Side-chain changes in a minibinder against a cyanobacterial DUF4926 protein

A phenylalanine on one of the target's strands stood out at this site, with side chains from two binder helices gathered around it. The target was a DUF4926 domain-containing protein from Cyanobacteriota, possibly just one domain of it, and the binder was an 82-residue minibinder. All structures and binding outcomes here were computed predictions, and none was measured in an experiment.

Target sequence: MTQVSLFQWVELKHDVPNTPVKAGYQGVVLDYLNPTKTQKEPGYILEVFQDGETLDVVSVPISWVKPLSQIWGSTESASKQTA

Starting binder: QSAAAAIAASIVANKDVDLLEKYVKAGEKYSFETLAIFYKALIIKLVASKKDKKRARRLKRLKRELVPHVERAMEEEKRRNQ

Computed backbone of the complex, before any changes:
């Protein structure tokens, strides 16, 4: 499993229940979540985008994301989201 | 830095957009850690403020202003870790 860094772009593998976030949507990592009693898998807090706008902030297990090679704040990432 | 993180957490807890705006607009060079905490707090507030269009618009402007600072800090962090 590949670890992701803060502000790295990721893609959701699954729909996120009770949110508008669907599989295939993309976001950036805002934070890492340690495992808890009820969620043994570590997680990420993500800012998820739709049409260049912040759609939602979600917490997901790390297995629910596919890392992308881009880091937010590189020469590519921000301009793609405004299109 | 520890102090800045505590301030950012207080902003989130107290829902004090004015204080966050003050720090963003000050133009200070904050560390990457501090900026990441500010950005997270900003996005959480933005999503929580969807029904308050005036606040949401204000937070979106602050996001646009904050992004270049985050980008600069990440680049500086990359150079330090070479």
């Amino acid at each position: 499993m590949t670890q992701v860094s803060l502000f790295q772009w990721v893609e959701l593998k699954h729909d996120v229940p009770n949110t508008p976030v669907k599989a295939g949507y993309q976001g950036v990592v805002l934070d890492y979540l340690n495992p808890t009693k009820t969620q043994k898998e570590p997680g990420y807090i993500l800012e998820v985008f739709q049409d260049g706008e912040t759609l939602d902030v979600v917490s997901v297990p790390i297995s629910w994301v596919k890392p992308l090679s881009q880091i937010w704040g590189s020469t590519e990432s921000a301009s793609k989201q405004t299109a | 830095q520890s102090a800045a993180a505590a301030i950012a957490a207080s902003i989130v807890a107290n829902k004090d957009v004015d204080l966050l705006e003050k720090y963003v607009k000050a133009g200070e060079k904050y560390s990457f850690e501090t900026l990441a905490i500010f950005y997270k707090a900003l996005i959480i507030k933005l999503v929580a403020s969807k029904k308050d269009k005036k606040r949401a618009r204000r937070l979106k402007r602050l996001k646009r202003e904050l992004v270049p600072h985050v980008e600069r800090a990440m680049e500086e962090e990359k150079r330090r870790n070479q």

That phenylalanine, Phe7, formed a hydrophobic surface with the target's Leu6, Leu30 and Trp72. The site also held the acidic Asp31, Glu47 and Glu53, initially paired with binder Lys40, Lys63 and Lys60, respectively. Binder helices 3 and 4 supplied most of the interface. Each mutant was made from, and compared with, the best binder so far, called the parent sequence below.

1. With Tyr39Leu and Ile43Val, predicted binding came out about equal to that of the parent sequence. On helix 3, Tyr39 had lain against target Phe7, Leu30, Glu47 and Trp72 and hydrogen-bonded to Glu47. Leucine kept only the aromatic partners, while Val43 held on to target Leu30 and Glu47 but fell short of Val57. The lost contacts were apparently dispensable, though neither change was kept.

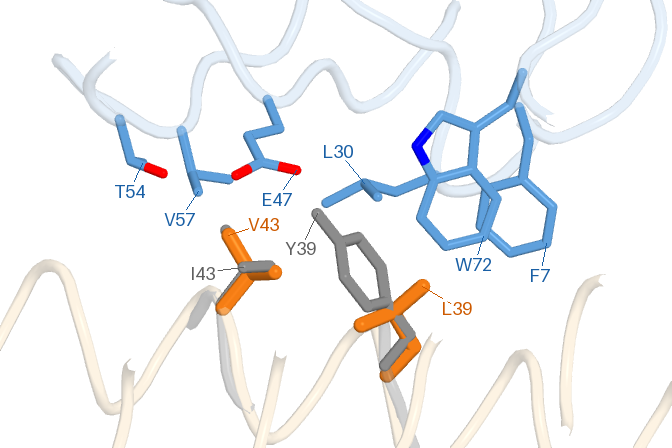
Tyr39Leu and Ile43Val, with old side chains in gray, new ones in orange, and target residues including Phe7, Leu30, Glu47 and Trp72 in blue. Here and below, any dashes link polar atoms that lie close in one sampled model; the description keeps to bonds found in a majority of the models.

2. Here Lys40Arg and Glu65Lys kept modelled binding steady. Arginine did the same job on helix 3 as lysine, resting on target Leu30 and forming a salt bridge with Asp31, as suits another long, positive side chain. Binder position 65, on helix 4, had no lasting target contact with either charge. The parent sequence stayed as it was.

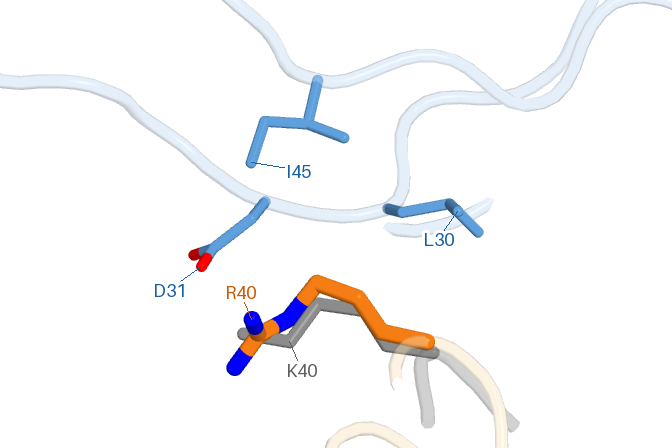
Lys40Arg beside target Leu30, Asp31 and Ile45.

3. Once Val47Gln and Lys50Tyr were made, the predicted interaction was undermined, and both were dropped. Gln47 on helix 3 retained valine's contacts with target Asp56 and Val57 and added a hydrogen bond to Asp56. In the following loop, Tyr50 lost lysine's hydrogen bond to the backbone of target Leu55. Taking a polar amide out of water may have cost more than its new bond repaid, but the two changes were not separated.

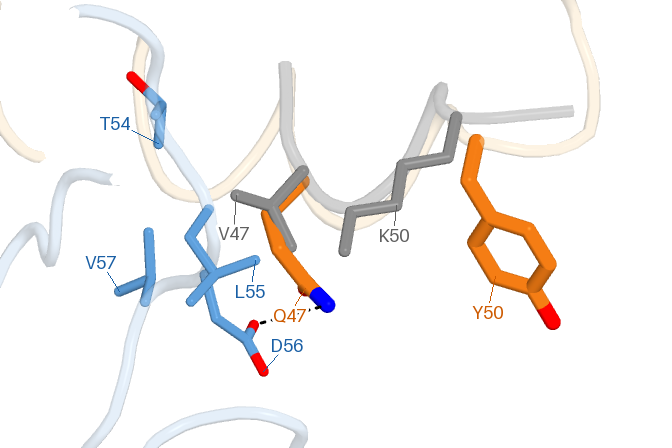
Val47Gln and Lys50Tyr along target Thr54, Leu55, Asp56 and Val57.

4. Swapped into the parent sequence, Ala36Trp and Lys40Arg impaired computed binding and were discarded. Ala36 on helix 3 had touched target Phe7. Tryptophan reached Leu30 and Trp72 as well, but binder Tyr39 and Val70 lost their hold on Phe7. Arg40 kept the salt bridge to target Asp31 and had been tolerated in mutant 2, so the likelier cause was the bulky indole crowding out its neighbours.

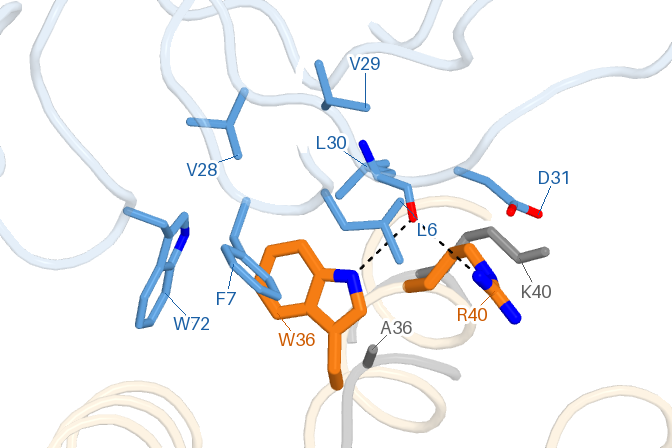
Ala36Trp and Lys40Arg with target Phe7, Leu30, Asp31 and Trp72.

5. The combination of Ala36Ser, Lys40Glu and Met74Trp left predicted target engagement comparable to that of the parent sequence. The small Ser36 still fitted against target Phe7. Glu40 stayed on target Leu30 but put a like charge beside Asp31, and on helix 4, position 74 traded target Phe7 for target Ile71. The salt bridge therefore seemed inessential, unless another change offset its loss. None was carried forward.

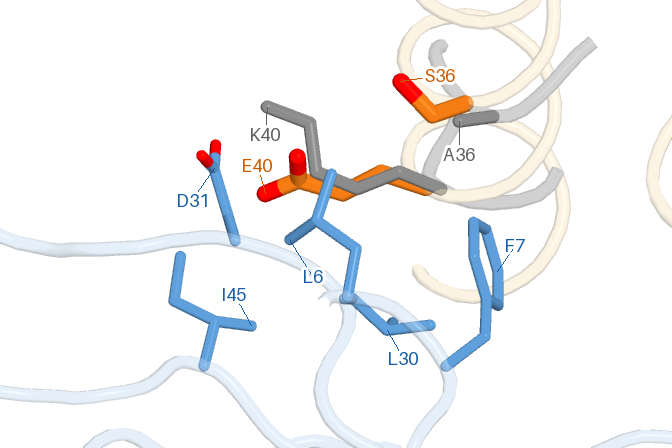
Lys40Glu and Ala36Ser near target Phe7, Leu30 and Asp31.

6. With Phe32Tyr and Leu46Asn, both on helix 3, binding was predicted to be weaker, so the parent sequence stood. Phe32 had covered target Leu6 and Phe7, whereas tyrosine held only Phe7. Asn46 gave up leucine's faint contact with target Thr54. Both changes added polarity, and either a hydroxyl beside the hydrophobic patch or asparagine's poor fit in a helix could have been responsible.

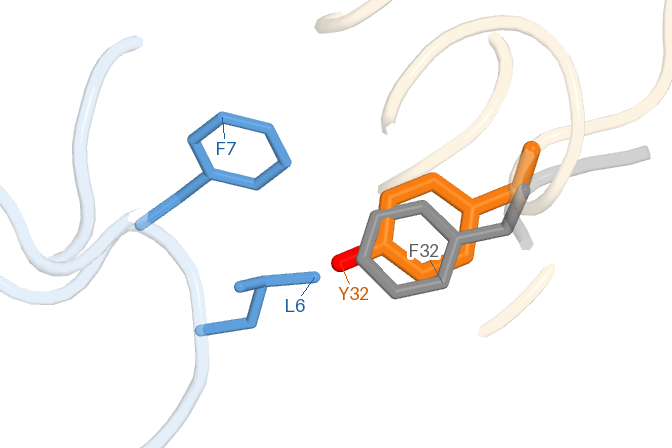
Phe32Tyr next to target Leu6 and Phe7.

7. Here Lys50Trp and Glu71Tyr held expected binding about level. Trp50 lost the hydrogen bond to the backbone of target Leu55 and only grazed Thr54. On helix 4, Tyr71 sat against target Gly73 just as glutamate had. The large rings found little new surface to cover, and neither was retained.

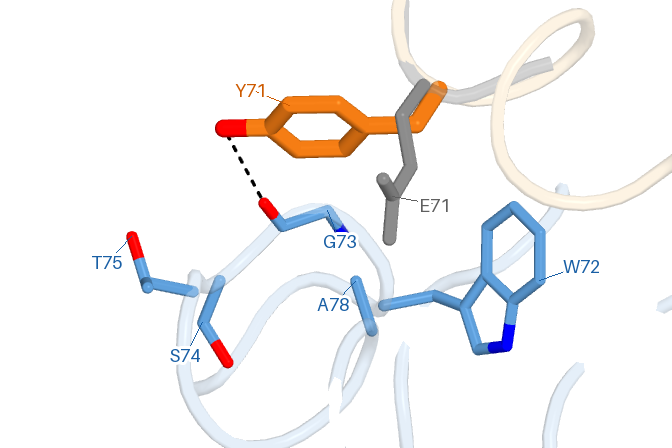
Glu71Tyr beside target Trp72, Gly73 and Ser74.

8. Once Val12Ile and Glu71Leu were in place, the modelled interaction was strengthened, and this mutant became the parent sequence. Leu71 kept the contact with target Gly73 and added Trp72, whose indole is a natural partner for an aliphatic side chain. Binder Ile44 also settled onto target Val57. Position 12 on helix 1 stayed off the interface, so leucine offered the more direct explanation, although Ile12 may have helped through the binder's own packing.

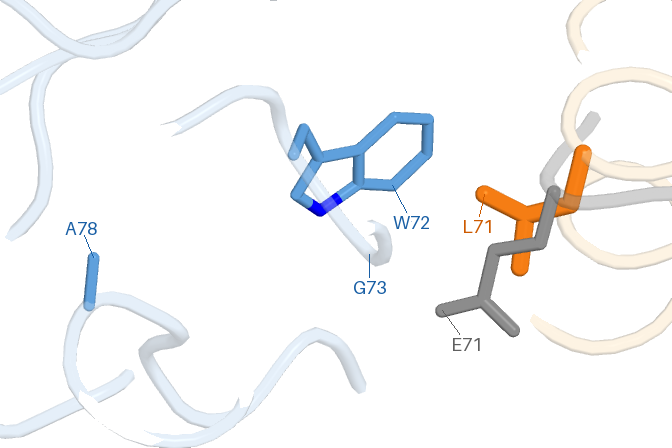
Glu71Leu with target Trp72, Gly73 and Ala78.

9. Introduced into the new parent sequence, Phe32Leu and Lys63Leu impaired predicted binding and were not kept. Leu32 still met target Leu6 and Phe7, but Leu63 on helix 4 could replace neither lysine's salt bridge to target Glu47 nor its hydrogen bond to Thr54. Binder Val47 and Leu71 slipped off target Val57 and Trp72, respectively, while binder Ala36 and Lys40 picked up target Leu6 and Ile45. The missing polar bonds plausibly mattered, as might the missing ring.

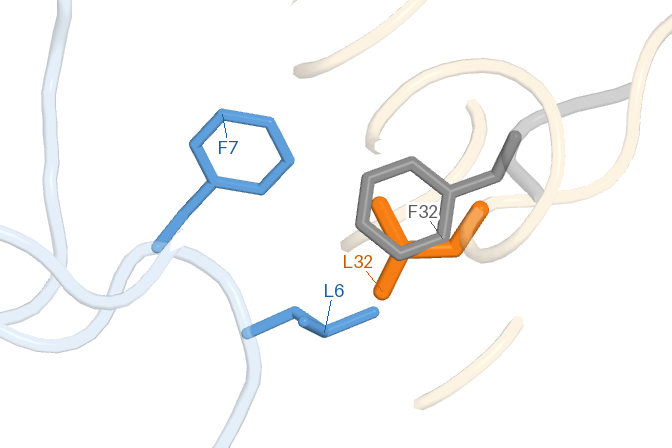
Phe32Leu next to target Leu6 and Phe7.

10. The effect of Ile11Ala, Ile44Gln and Lys63Leu was a large reduction in computed target engagement, and all were rejected. No reliable bound arrangement emerged, so the new contacts could not be read. In the parent sequence, Ile44 on helix 3 had leaned on target Val57, Lys63 had bonded to target Glu47 and Thr54, and Ile11 on helix 1 had no steady target partner. Replacing the isoleucines may have loosened the binder's fold, compounding the loss of the lysine.

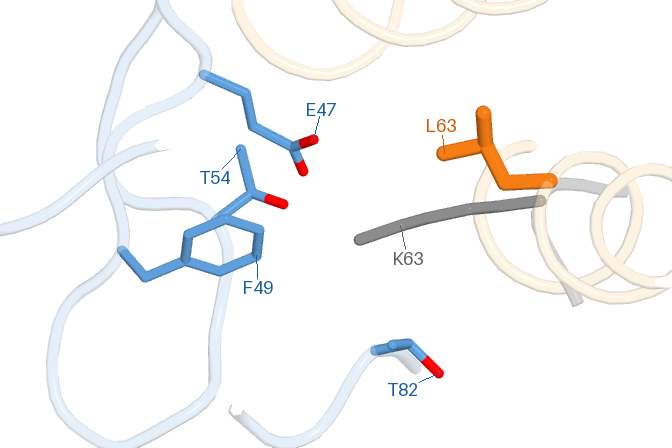
Lys63Leu overlaid on the parent sequence's pose, with target Glu47, Phe49 and Thr54.

11. With Phe32Arg, Leu46Ala and Lys60Glu, predicted binding came out far weaker, and the parent sequence was retained. Arg32 stayed on target Phe7 but exchanged packing against Leu6 for a hydrogen bond to its backbone. Ala46 and Glu60, the latter on helix 4, lost marginal contacts with target Thr54 and Glu53. Binder Ile43 and Ile44 also came away from target Leu30 and Val57. A charge on the hydrophobic patch and an acid near target Glu53 were both plausible liabilities.

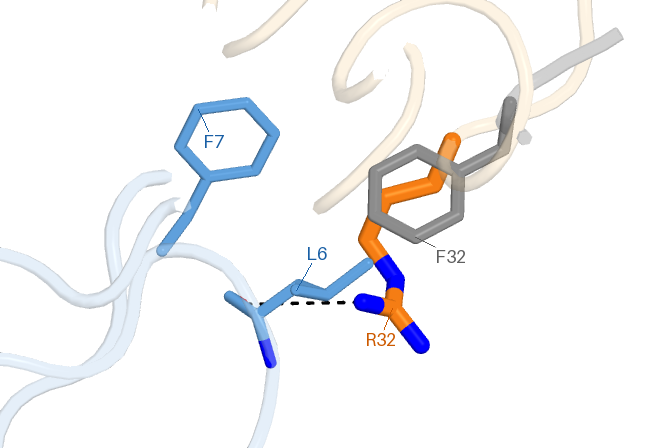
Phe32Arg next to target Leu6 and Phe7.

12. Here Leu19Glu and Lys45Met raised modelled binding, and both entered the parent sequence. Neither position 19 on helix 2 nor position 45 on helix 3 engaged the target consistently, before or after. Elsewhere, binder Met74 gained contact with target Trp72. A subtle shift of the helices was possible, but the contacts did not explain how these changes helped.

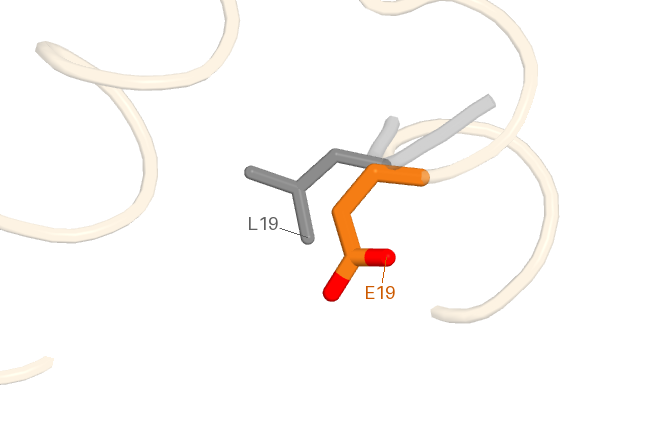
Leu19Glu on the binder, with no target residue near enough to draw.

13. Once Phe32His and Leu71His were made, the computed interaction was severely undermined, and neither was adopted. His32 merely brushed target Leu6 and Phe7, which phenylalanine had covered. His71 kept its contacts with target Trp72 and Gly73 and even hydrogen-bonded to the Trp72 backbone, but binder Met74 lost that tryptophan. The polar imidazole was probably a poor substitute for a hydrophobic group at one or both positions.

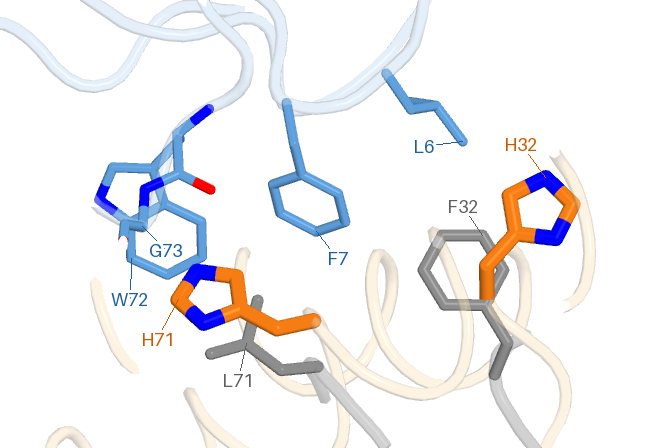
Leu71His and Phe32His with target Leu6, Phe7, Trp72 and Gly73.

14. Placed in the parent sequence, Tyr30Phe and Ala56Lys did not appreciably alter predicted binding. Binder position 30, in a loop, and position 56, on helix 4, made no persistent target contact in either form. That was consistent with a lost hydroxyl and an added charge passing unnoticed, and both changes were left behind.

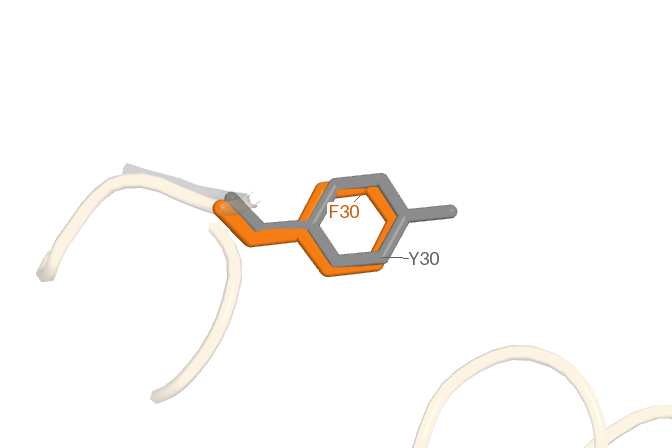
Tyr30Phe on the binder, with no target residue within drawing range.

15. The pairing of Lys63Ser and Val70Met sharply reduced expected target engagement and was set aside. The mutant could not be placed on the target with confidence. Serine was presumably unable to stand in for lysine at target Glu47 and Thr54, being short and uncharged. Methionine may also have been too long for the spot on helix 4 where Val70 had nestled against target Phe7 and Trp72.

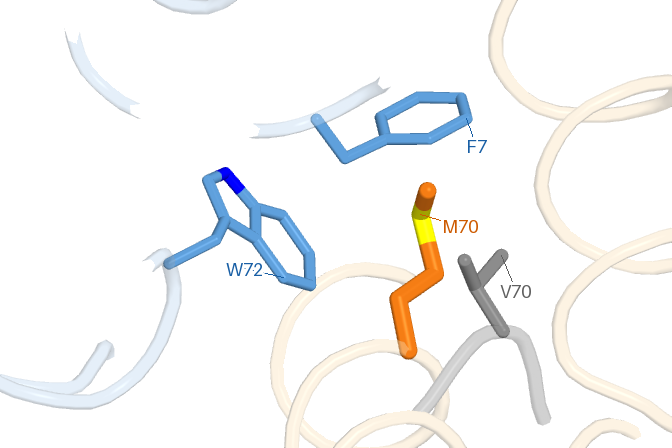
Val70Met with target Phe7 and Trp72.

16. With Phe32Val and Leu71Gln, modelled binding came out weaker, leaving the parent sequence unchanged. Val32 reached target Phe7 but no longer Leu6, which binder Ala36 now touched. Gln71 lost target Trp72 and only skimmed Gly73. Thinner hydrophobic coverage was the likely reason, though it could not be apportioned between the two changes.

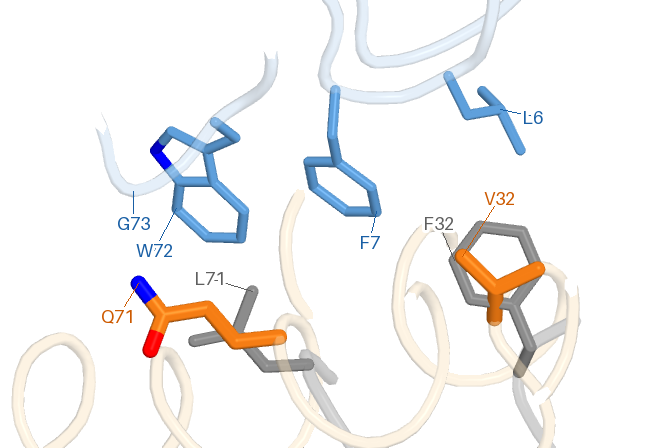
Leu71Gln and Phe32Val with target Leu6, Phe7, Trp72 and Gly73.

17. Here Ala3Pro, Lys50Leu and Arg55Lys raised predicted binding, and all were kept. In this parent sequence Lys50 no longer had a stable target partner, and leucine made light contact with target Thr54 and Leu55. Nearby, binder Leu46 came to rest on Thr54. Binder positions 3 and 55, on helices 1 and 4, remained off the interface. A closer fit along that target strand may have helped, but no single change was isolated.

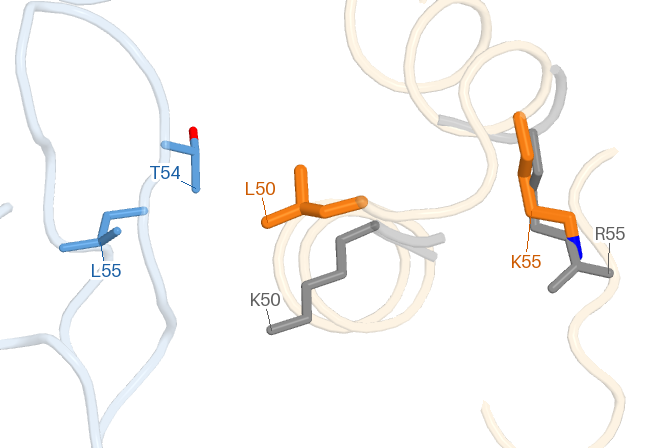
Lys50Leu and Arg55Lys with target Thr54 and Leu55.

Mutant 17 was the best design overall, carrying Ala3Pro, Val12Ile, Leu19Glu, Lys45Met, Lys50Leu, Arg55Lys and Glu71Leu. Its predicted binding was far better than that of the starting binder, and its interface was modelled with confidence.

Final binder: QSPAAAIAASIIANKDVDELEKYVKAGEKYSFETLAIFYKALIIMLVASLKDKKKARRLKRLKRELVPHVLRAMEEEKRRNQ

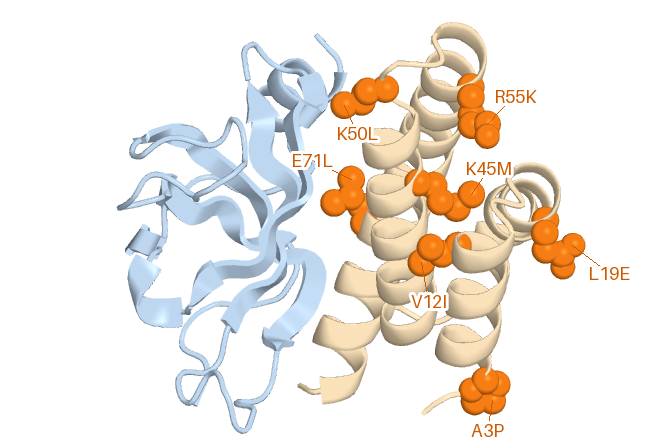
The whole final complex, with the target in pale blue, the binder in pale orange and side chains that differ from the start as orange spheres.

The predictions favored a binder that covered the target's Leu6, Phe7 and Trp72 with well-fitted hydrophobic side chains. On helix 3 that meant phenylalanine at position 32, since every mutant replacing it fared worse, although always alongside other changes. It also meant a small residue at 36, alanine or serine, leaving room for binder Tyr39 and Val70. On helix 4, Val67, Val70, Leu71 and Met74 surrounded target Trp72. Binder Ile43 lay on target Leu30 and Glu47, while binder Leu46 and Val47 offered nonpolar contact to target Thr54, Asp56 and Val57.

Among the charges, the predictions most consistently favored binder Lys63, paired with target Glu47 and Thr54, though it too was never changed alone. Binder Lys60 and Lys40 complemented target Glu53 and Asp31. Position 40 was forgiving, as were 39 and 43 toward smaller aliphatic residues. The things to avoid, as far as combined changes could show, were polar or smaller residues at binder position 32, bulk at 36, loss of the lysine at 63, and polar amides at 44, 46 or 47. A new hydrogen bond was no guarantee of better predicted binding, and every improved mutant included a change away from the interface, so the rest of the binder deserved attention too.